# Side-chain replacements in a nanobody against TusB

The target is the sulfurtransferase complex subunit TusB from Pseudomonadota.

Target sequence: MSILHTVNKSPFEKSSLDSCLSMAKEGSALLLIEDGIFAALKGTAKESQMKDASQKLKLYVLGPDLKARGMAEERVIEGVEVVDYAGFVDLAAAYDKVSAWV

Starting nanobody, numbered sequentially along the chain: QVQLVESGGGLVQPGGSLRLSCAASGFTVEDNLMTWVRQAPGKGPEWIAVIKDGFSLYWTDSTKGRFTISRDNAKNTLYLQMTSLKPEDTALYYCAKIEKSRPEPAYRGPGTQVTVSS

All structures and effects on binding described here are computed predictions, not measurements.

## 1. Asp53→Ile/Arg102→Ser

Consider Asp53→Ile/Arg102→Ser. Predicted affinity falls relative to the starting nanobody, which remains the current lead. Binder Asp53, in CDR2, forms a salt bridge with target Lys97 and a hydrogen bond to the backbone of target Val98, whereas Arg102, in CDR3, has no steady contact. The mutant cannot be placed reliably on TusB. Isoleucine can make neither polar interaction, which suggests a cause, although the two replacements are not separated.

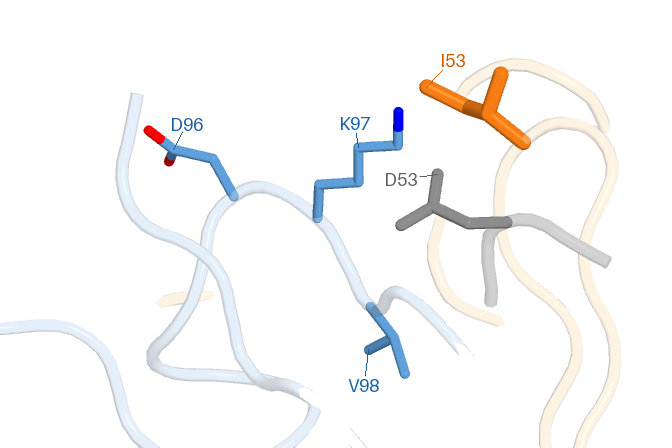
Asp53→Ile is shown with the old side chain in gray, the new one in orange, and target Asp96, Lys97 and Val98 in blue. Throughout, dashed lines are the polar contacts of just the one model drawn; a bond that most other predictions lack is treated as absent in the text.

## 2. Leu57→Tyr/Pro103→Gly

For Leu57→Tyr/Pro103→Gly, the prediction is enhanced binding, and both replacements enter the current lead. Leu57, in CDR2, touches only target Phe88. Tyrosine also reaches target Ile33, Leu62, Asp65 and Tyr85, hydrogen-bonding to Asp65, while binder Trp59 gains contact with target Phe88. Position 103, in CDR3, has no steady contact before or after. The contacts point to tyrosine, but glycine may contribute.

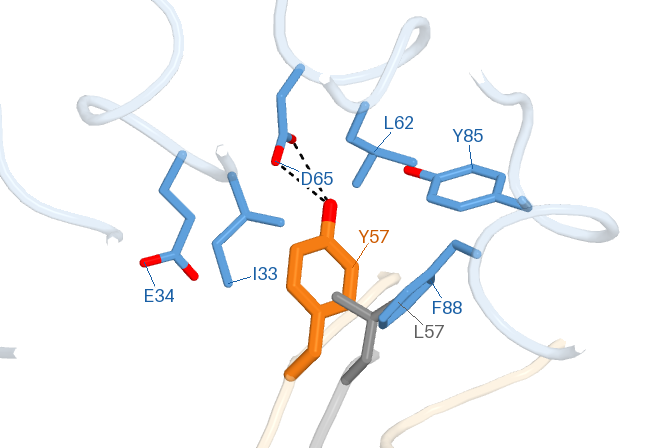
Leu57→Tyr is shown with target Ile33, Glu34, Leu62, Asp65, Tyr85 and Phe88.

## 3. Leu33→Tyr/Tyr57→Lys

Leu33→Tyr/Tyr57→Lys is expected to make a far looser binder than the current lead, and no dependable complex emerges. Leu33, in CDR1, rests on target Ala92 and Ala93, where tyrosine may be too bulky. Lysine at binder position 57 gives up a broadly packed aromatic ring. Either replacement, or both, could be responsible.

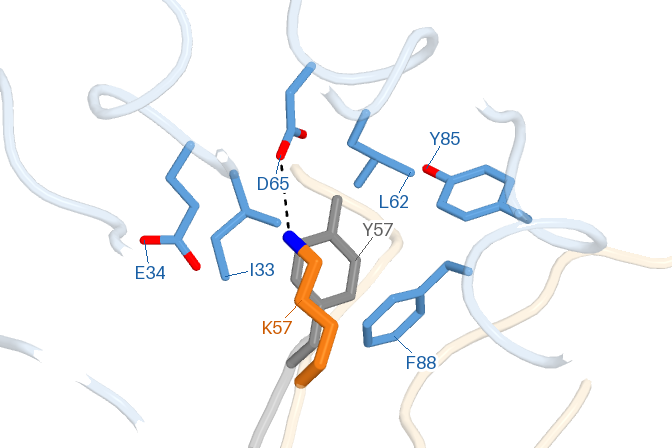
Tyr57→Lys is shown near target Ile33, Leu62, Asp65, Tyr85 and Phe88.

## 4. Lys52→Asn

With Lys52→Asn, computed affinity is sharply down. Lys52, in CDR2, hydrogen-bonds to the backbone of target Ala92 and Tyr95 and lies against target Val98. The mutant's placement is uncertain, but asparagine is probably too short to span these interactions.

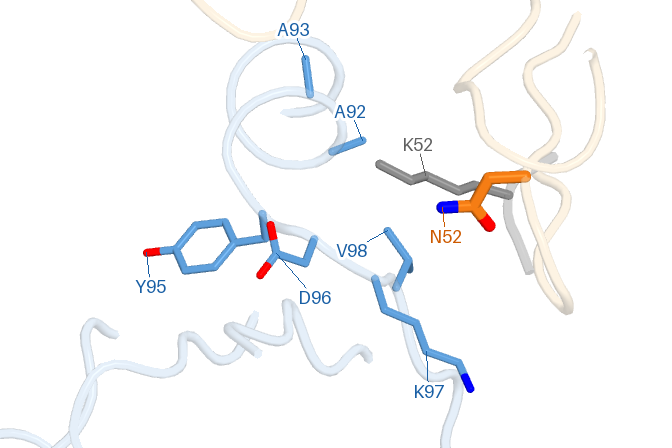
Lys52→Asn is shown near target Ala92, Tyr95 and Val98.

## 5. Phe55→Tyr/Lys100→Tyr

The modelled grip of the Phe55→Tyr/Lys100→Tyr mutant loosens greatly, leaving no reliable binding geometry. Phe55, in CDR2, sits among target Thr6, Ile33, Phe88, Val98 and Ala100, while Lys100, in CDR3, touches target Ala94. Burying a hydroxyl in the largely nonpolar surroundings of binder position 55 could be costly, but the replacement at 100 may matter too.

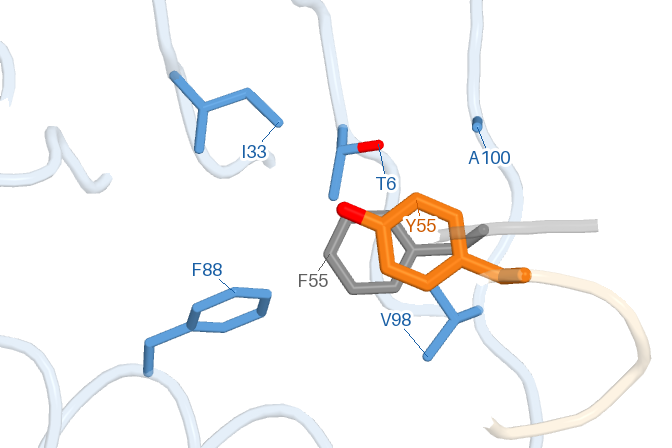
Phe55→Tyr is shown among target Thr6, Ile33, Phe88, Val98 and Ala100.

## 6. Trp59→Arg

Consider Trp59→Arg. Predicted affinity is about level with that of the current lead, which keeps tryptophan. Trp59, in CDR2, covers target Tyr85, Phe88 and Val89, whereas arginine retains only Tyr85. Other binder residues may compensate: Trp47 now meets target Tyr85 and Phe88, and the Thr60 backbone hydrogen-bonds to target Tyr85.

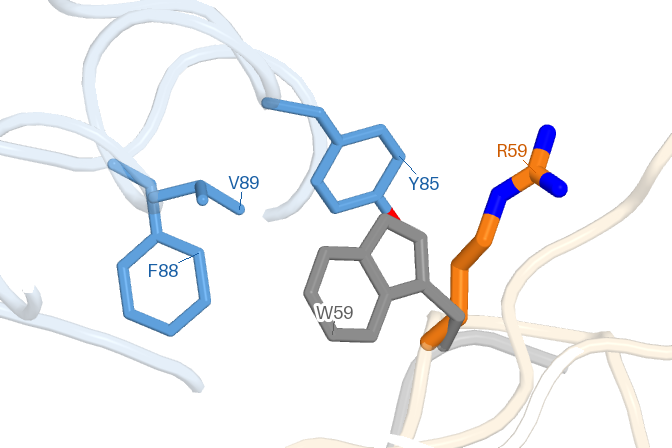
Trp59→Arg is shown beside target Tyr85, Phe88 and Val89.

## 7. Tyr57→Ile

For Tyr57→Ile, the prediction is greatly reduced binding, with no trustworthy arrangement of the complex. Isoleucine is hydrophobic, but it is short and lacks a hydroxyl. It probably cannot reproduce the broad packing of tyrosine, and its side chain cannot hydrogen-bond to target Asp65.

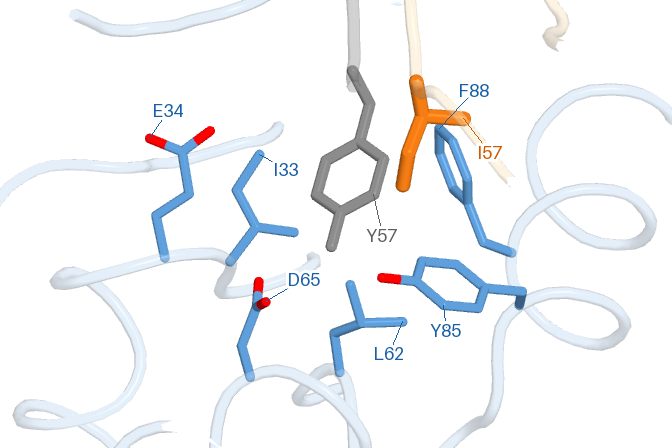
Tyr57→Ile is shown near target Ile33, Leu62, Asp65, Tyr85 and Phe88.

## 8. Tyr57→Phe

Tyr57→Phe is expected to give a looser binder than the current lead. The ring still meets target Leu62, Tyr85 and Phe88, but loses Ile33 and Asp65, including the hydrogen bond. Binder Trp59 also loses contact with target Phe88. Because only the hydroxyl is removed, this mutant suggests that the ring alone does not account for the value of tyrosine.

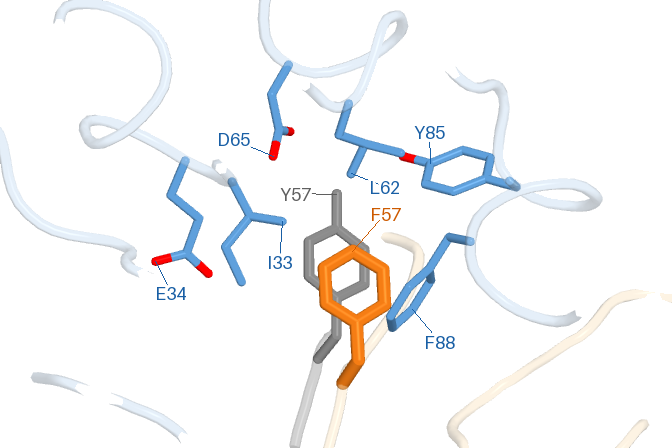
Tyr57→Phe is shown near target Ile33, Leu62, Asp65, Tyr85 and Phe88.

## 9. Asp53→Pro/Ile98→Phe

With Asp53→Pro/Ile98→Phe, computed affinity is down. Proline loses the interactions with target Lys97 and Val98, while CDR3 position 98 touches target Val89 with either side chain.

Contacts also shift elsewhere. Binder Trp47 gains target Tyr85 and Ala86, and binder Tyr57 hydrogen-bonds to target Glu34. Binder Lys52, Phe55 and Tyr57 lose target Val98, Thr6 and Leu62, respectively. The missing aspartate is a plausible cause, but its effect is not isolated.

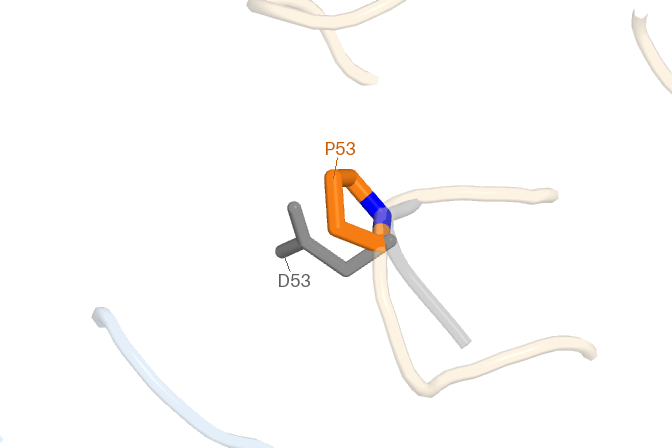
Asp53→Pro is shown with the old binder superimposed on the new pose and no target residue near enough to draw.

## 10. Gly54→Asp

The predicted grip of the Gly54→Asp mutant tightens greatly, and it becomes the current lead. Gly54, in CDR2, only grazes target Val98 and Ala100. Aspartate packs against target Ser99 and Ala100 and hydrogen-bonds to the backbone of the latter. A short hydrogen-bond acceptor appears well suited to this target strand, which binder Asp53 already engages.

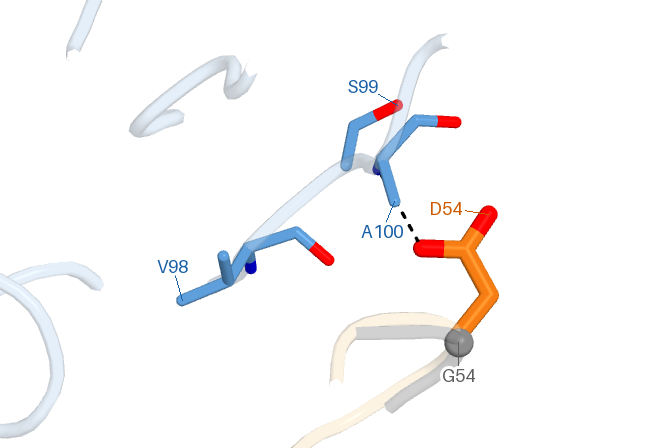
Gly54→Asp is shown beside target Val98, Ser99 and Ala100.

## 11. Asp54→Leu

Consider Asp54→Leu. Relative to the current lead, predicted affinity is lowered. Leucine loses the hydrogen bond and merely brushes target Val98 and Ala100, as glycine does. The benefit of aspartate therefore seems to depend on its polar chemistry more than on filling space.

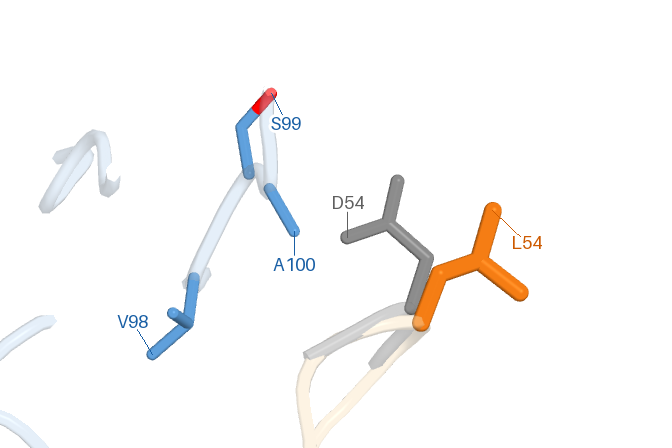
Asp54→Leu is shown beside target Val98, Ser99 and Ala100.

## 12. Lys100→Asn

For Lys100→Asn, the prediction is reduced binding. In the current lead, binder Lys100 has no persistent target contact, and asparagine only skims target Asp90. A positive charge is lost, but the contacts do not explain the result.

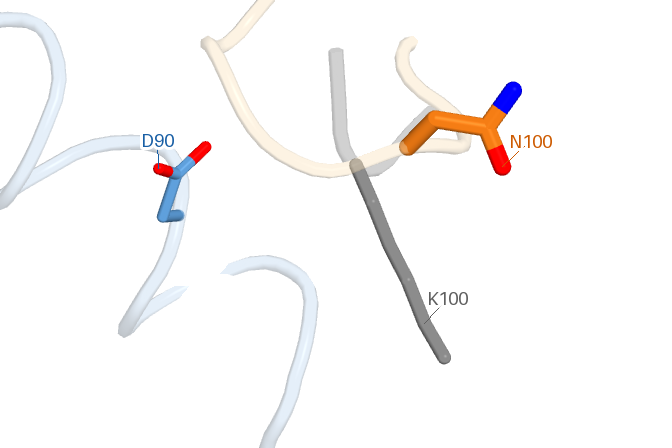
Lys100→Asn is shown near target Asp90.

## 13. Asp53→Tyr

Asp53→Tyr is expected to make a much looser binder. Tyrosine still lies against target Lys97, but the salt bridge and the hydrogen bond to target Val98 disappear. Binder Phe55 also loses target Ala100. This single replacement supports the inference from mutants 1 and 9 that the carboxylate matters here.

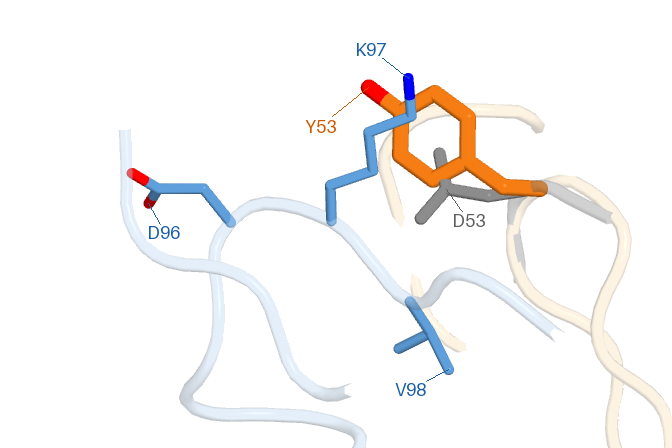
Asp53→Tyr is shown beside target Asp96, Lys97 and Val98.

## 14. Asp54→Val/Arg102→Met

With Asp54→Val/Arg102→Met, computed affinity drops steeply. Valine forfeits the packing on target Ser99 and Ala100 and the hydrogen bond, keeping only faint contacts. Binder position 102 grazes target Asp90 with either side chain. The loss at position 54 resembles that with leucine, but the larger penalty cannot be assigned to one replacement.

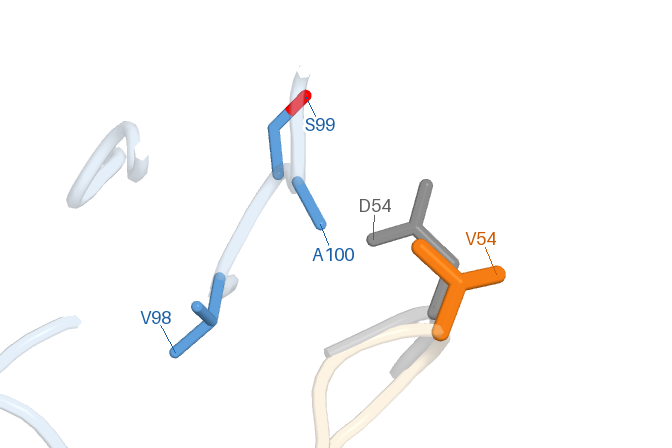
Asp54→Val is shown beside target Val98, Ser99 and Ala100.

## 15. Val50→Ile

The modelled grip of the Val50→Ile mutant is essentially unchanged, and valine stays. The extra carbon at this CDR2 position turns a marginal contact with target Phe88 into packing. It may add little because binder Phe55, Tyr57 and Trp59 already contact that ring.

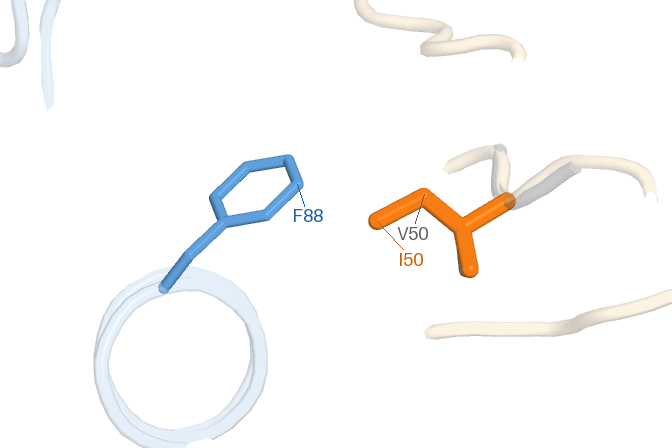
Val50→Ile is shown beside target Phe88.

## 16. Trp59→Arg

Consider Trp59→Arg again, now in a lead containing Asp54. Predicted affinity is lowered. Arginine keeps target Tyr85 and hydrogen-bonds to it through its own backbone, but loses target Phe88 and Val89. Binder Trp47 and Val50 pick up target Tyr85 and Phe88, respectively. Compensation seems less complete than in mutant 6, a reminder that the effect of a replacement can depend on its background.

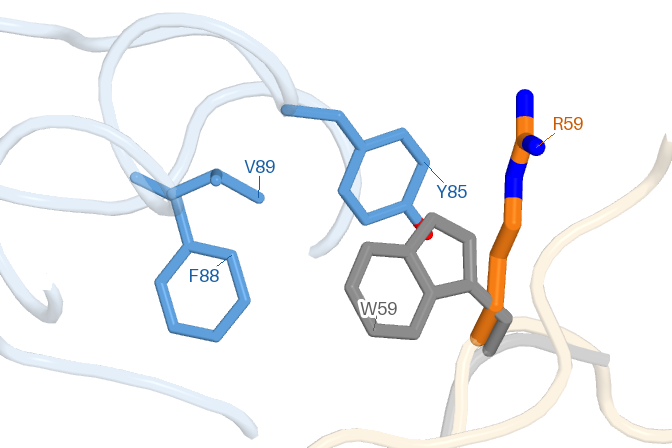
Trp59→Arg is shown with target Tyr85, Phe88 and Val89.

## 17. Ser101→Gly

For Ser101→Gly, the prediction is enhanced binding, and the replacement is kept. This CDR3 position only brushes target Asp90 before and after, so its own contacts do not explain the gain. Binder Leu33 newly meets target Val89, perhaps because glycine lets the loops settle differently.

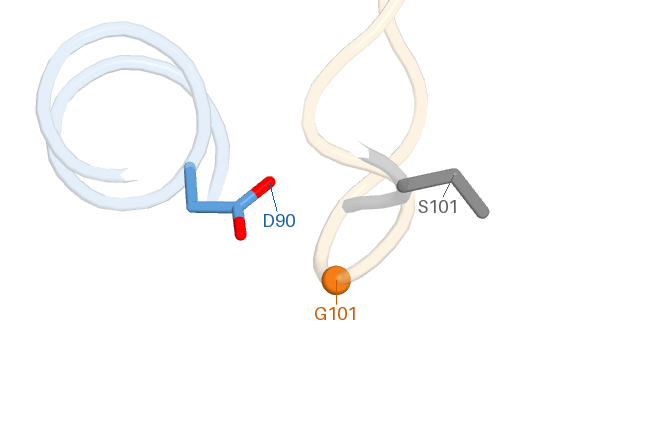
Ser101→Gly is shown near target Asp90, with the old binder superimposed on the new pose.

## What the predictions favor

The best design carries Gly54→Asp/Leu57→Tyr/Ser101→Gly/Pro103→Gly. Its interface is modelled with confidence, and its predicted binding is far stronger than that of the starting nanobody.

Final sequence: QVQLVESGGGLVQPGGSLRLSCAASGFTVEDNLMTWVRQAPGKGPEWIAVIKDDFSYYWTDSTKGRFTISRDNAKNTLYLQMTSLKPEDTALYYCAKIEKGRGEPAYRGPGTQVTVSS

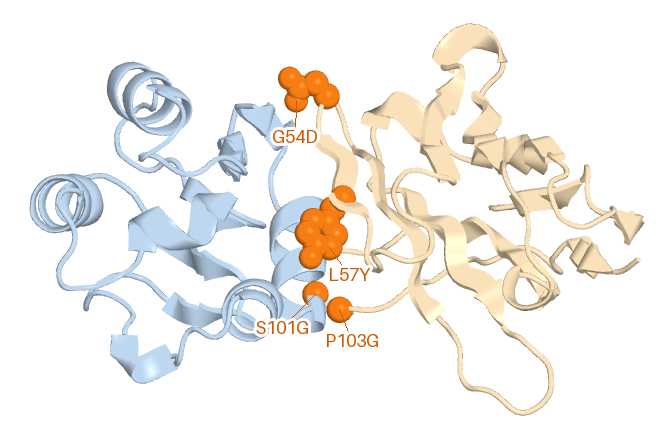
The final complex is shown with the target in pale blue, the binder in pale orange and side chains that differ from the start as orange spheres.

The predictions favor an interface carried mainly by CDR2. Its polar part needs the long Lys52 to reach the target backbone at Ala92 and Tyr95, together with Asp53 and Asp54 to engage the target strand from Lys97 to Ala100. Its aromatic part gathers around target Phe88: Phe55 occupies a largely nonpolar site, Tyr57 combines packing with a hydrogen bond to target Asp65, and Trp59 covers the target helix from Tyr85 to Val89.

Binder Leu33 and Ile98 add nonpolar contacts along that helix. In CDR3, the predictions prefer Gly101 and Lys100, the latter touching target Ala93 and Ala94 in the final complex. There, the backbones of binder Arg102 and Gly103 also hydrogen-bond to target Asp90, and framework Lys64 forms a salt bridge with target Glu34.

On the binder, position 50 accepts valine or isoleucine, while arginine at 59 is at best neutral. The predictions argue against shortening Lys52 to asparagine, exchanging Asp53 or Asp54 for nonpolar or aromatic side chains, and removing the hydroxyl or ring of Tyr57.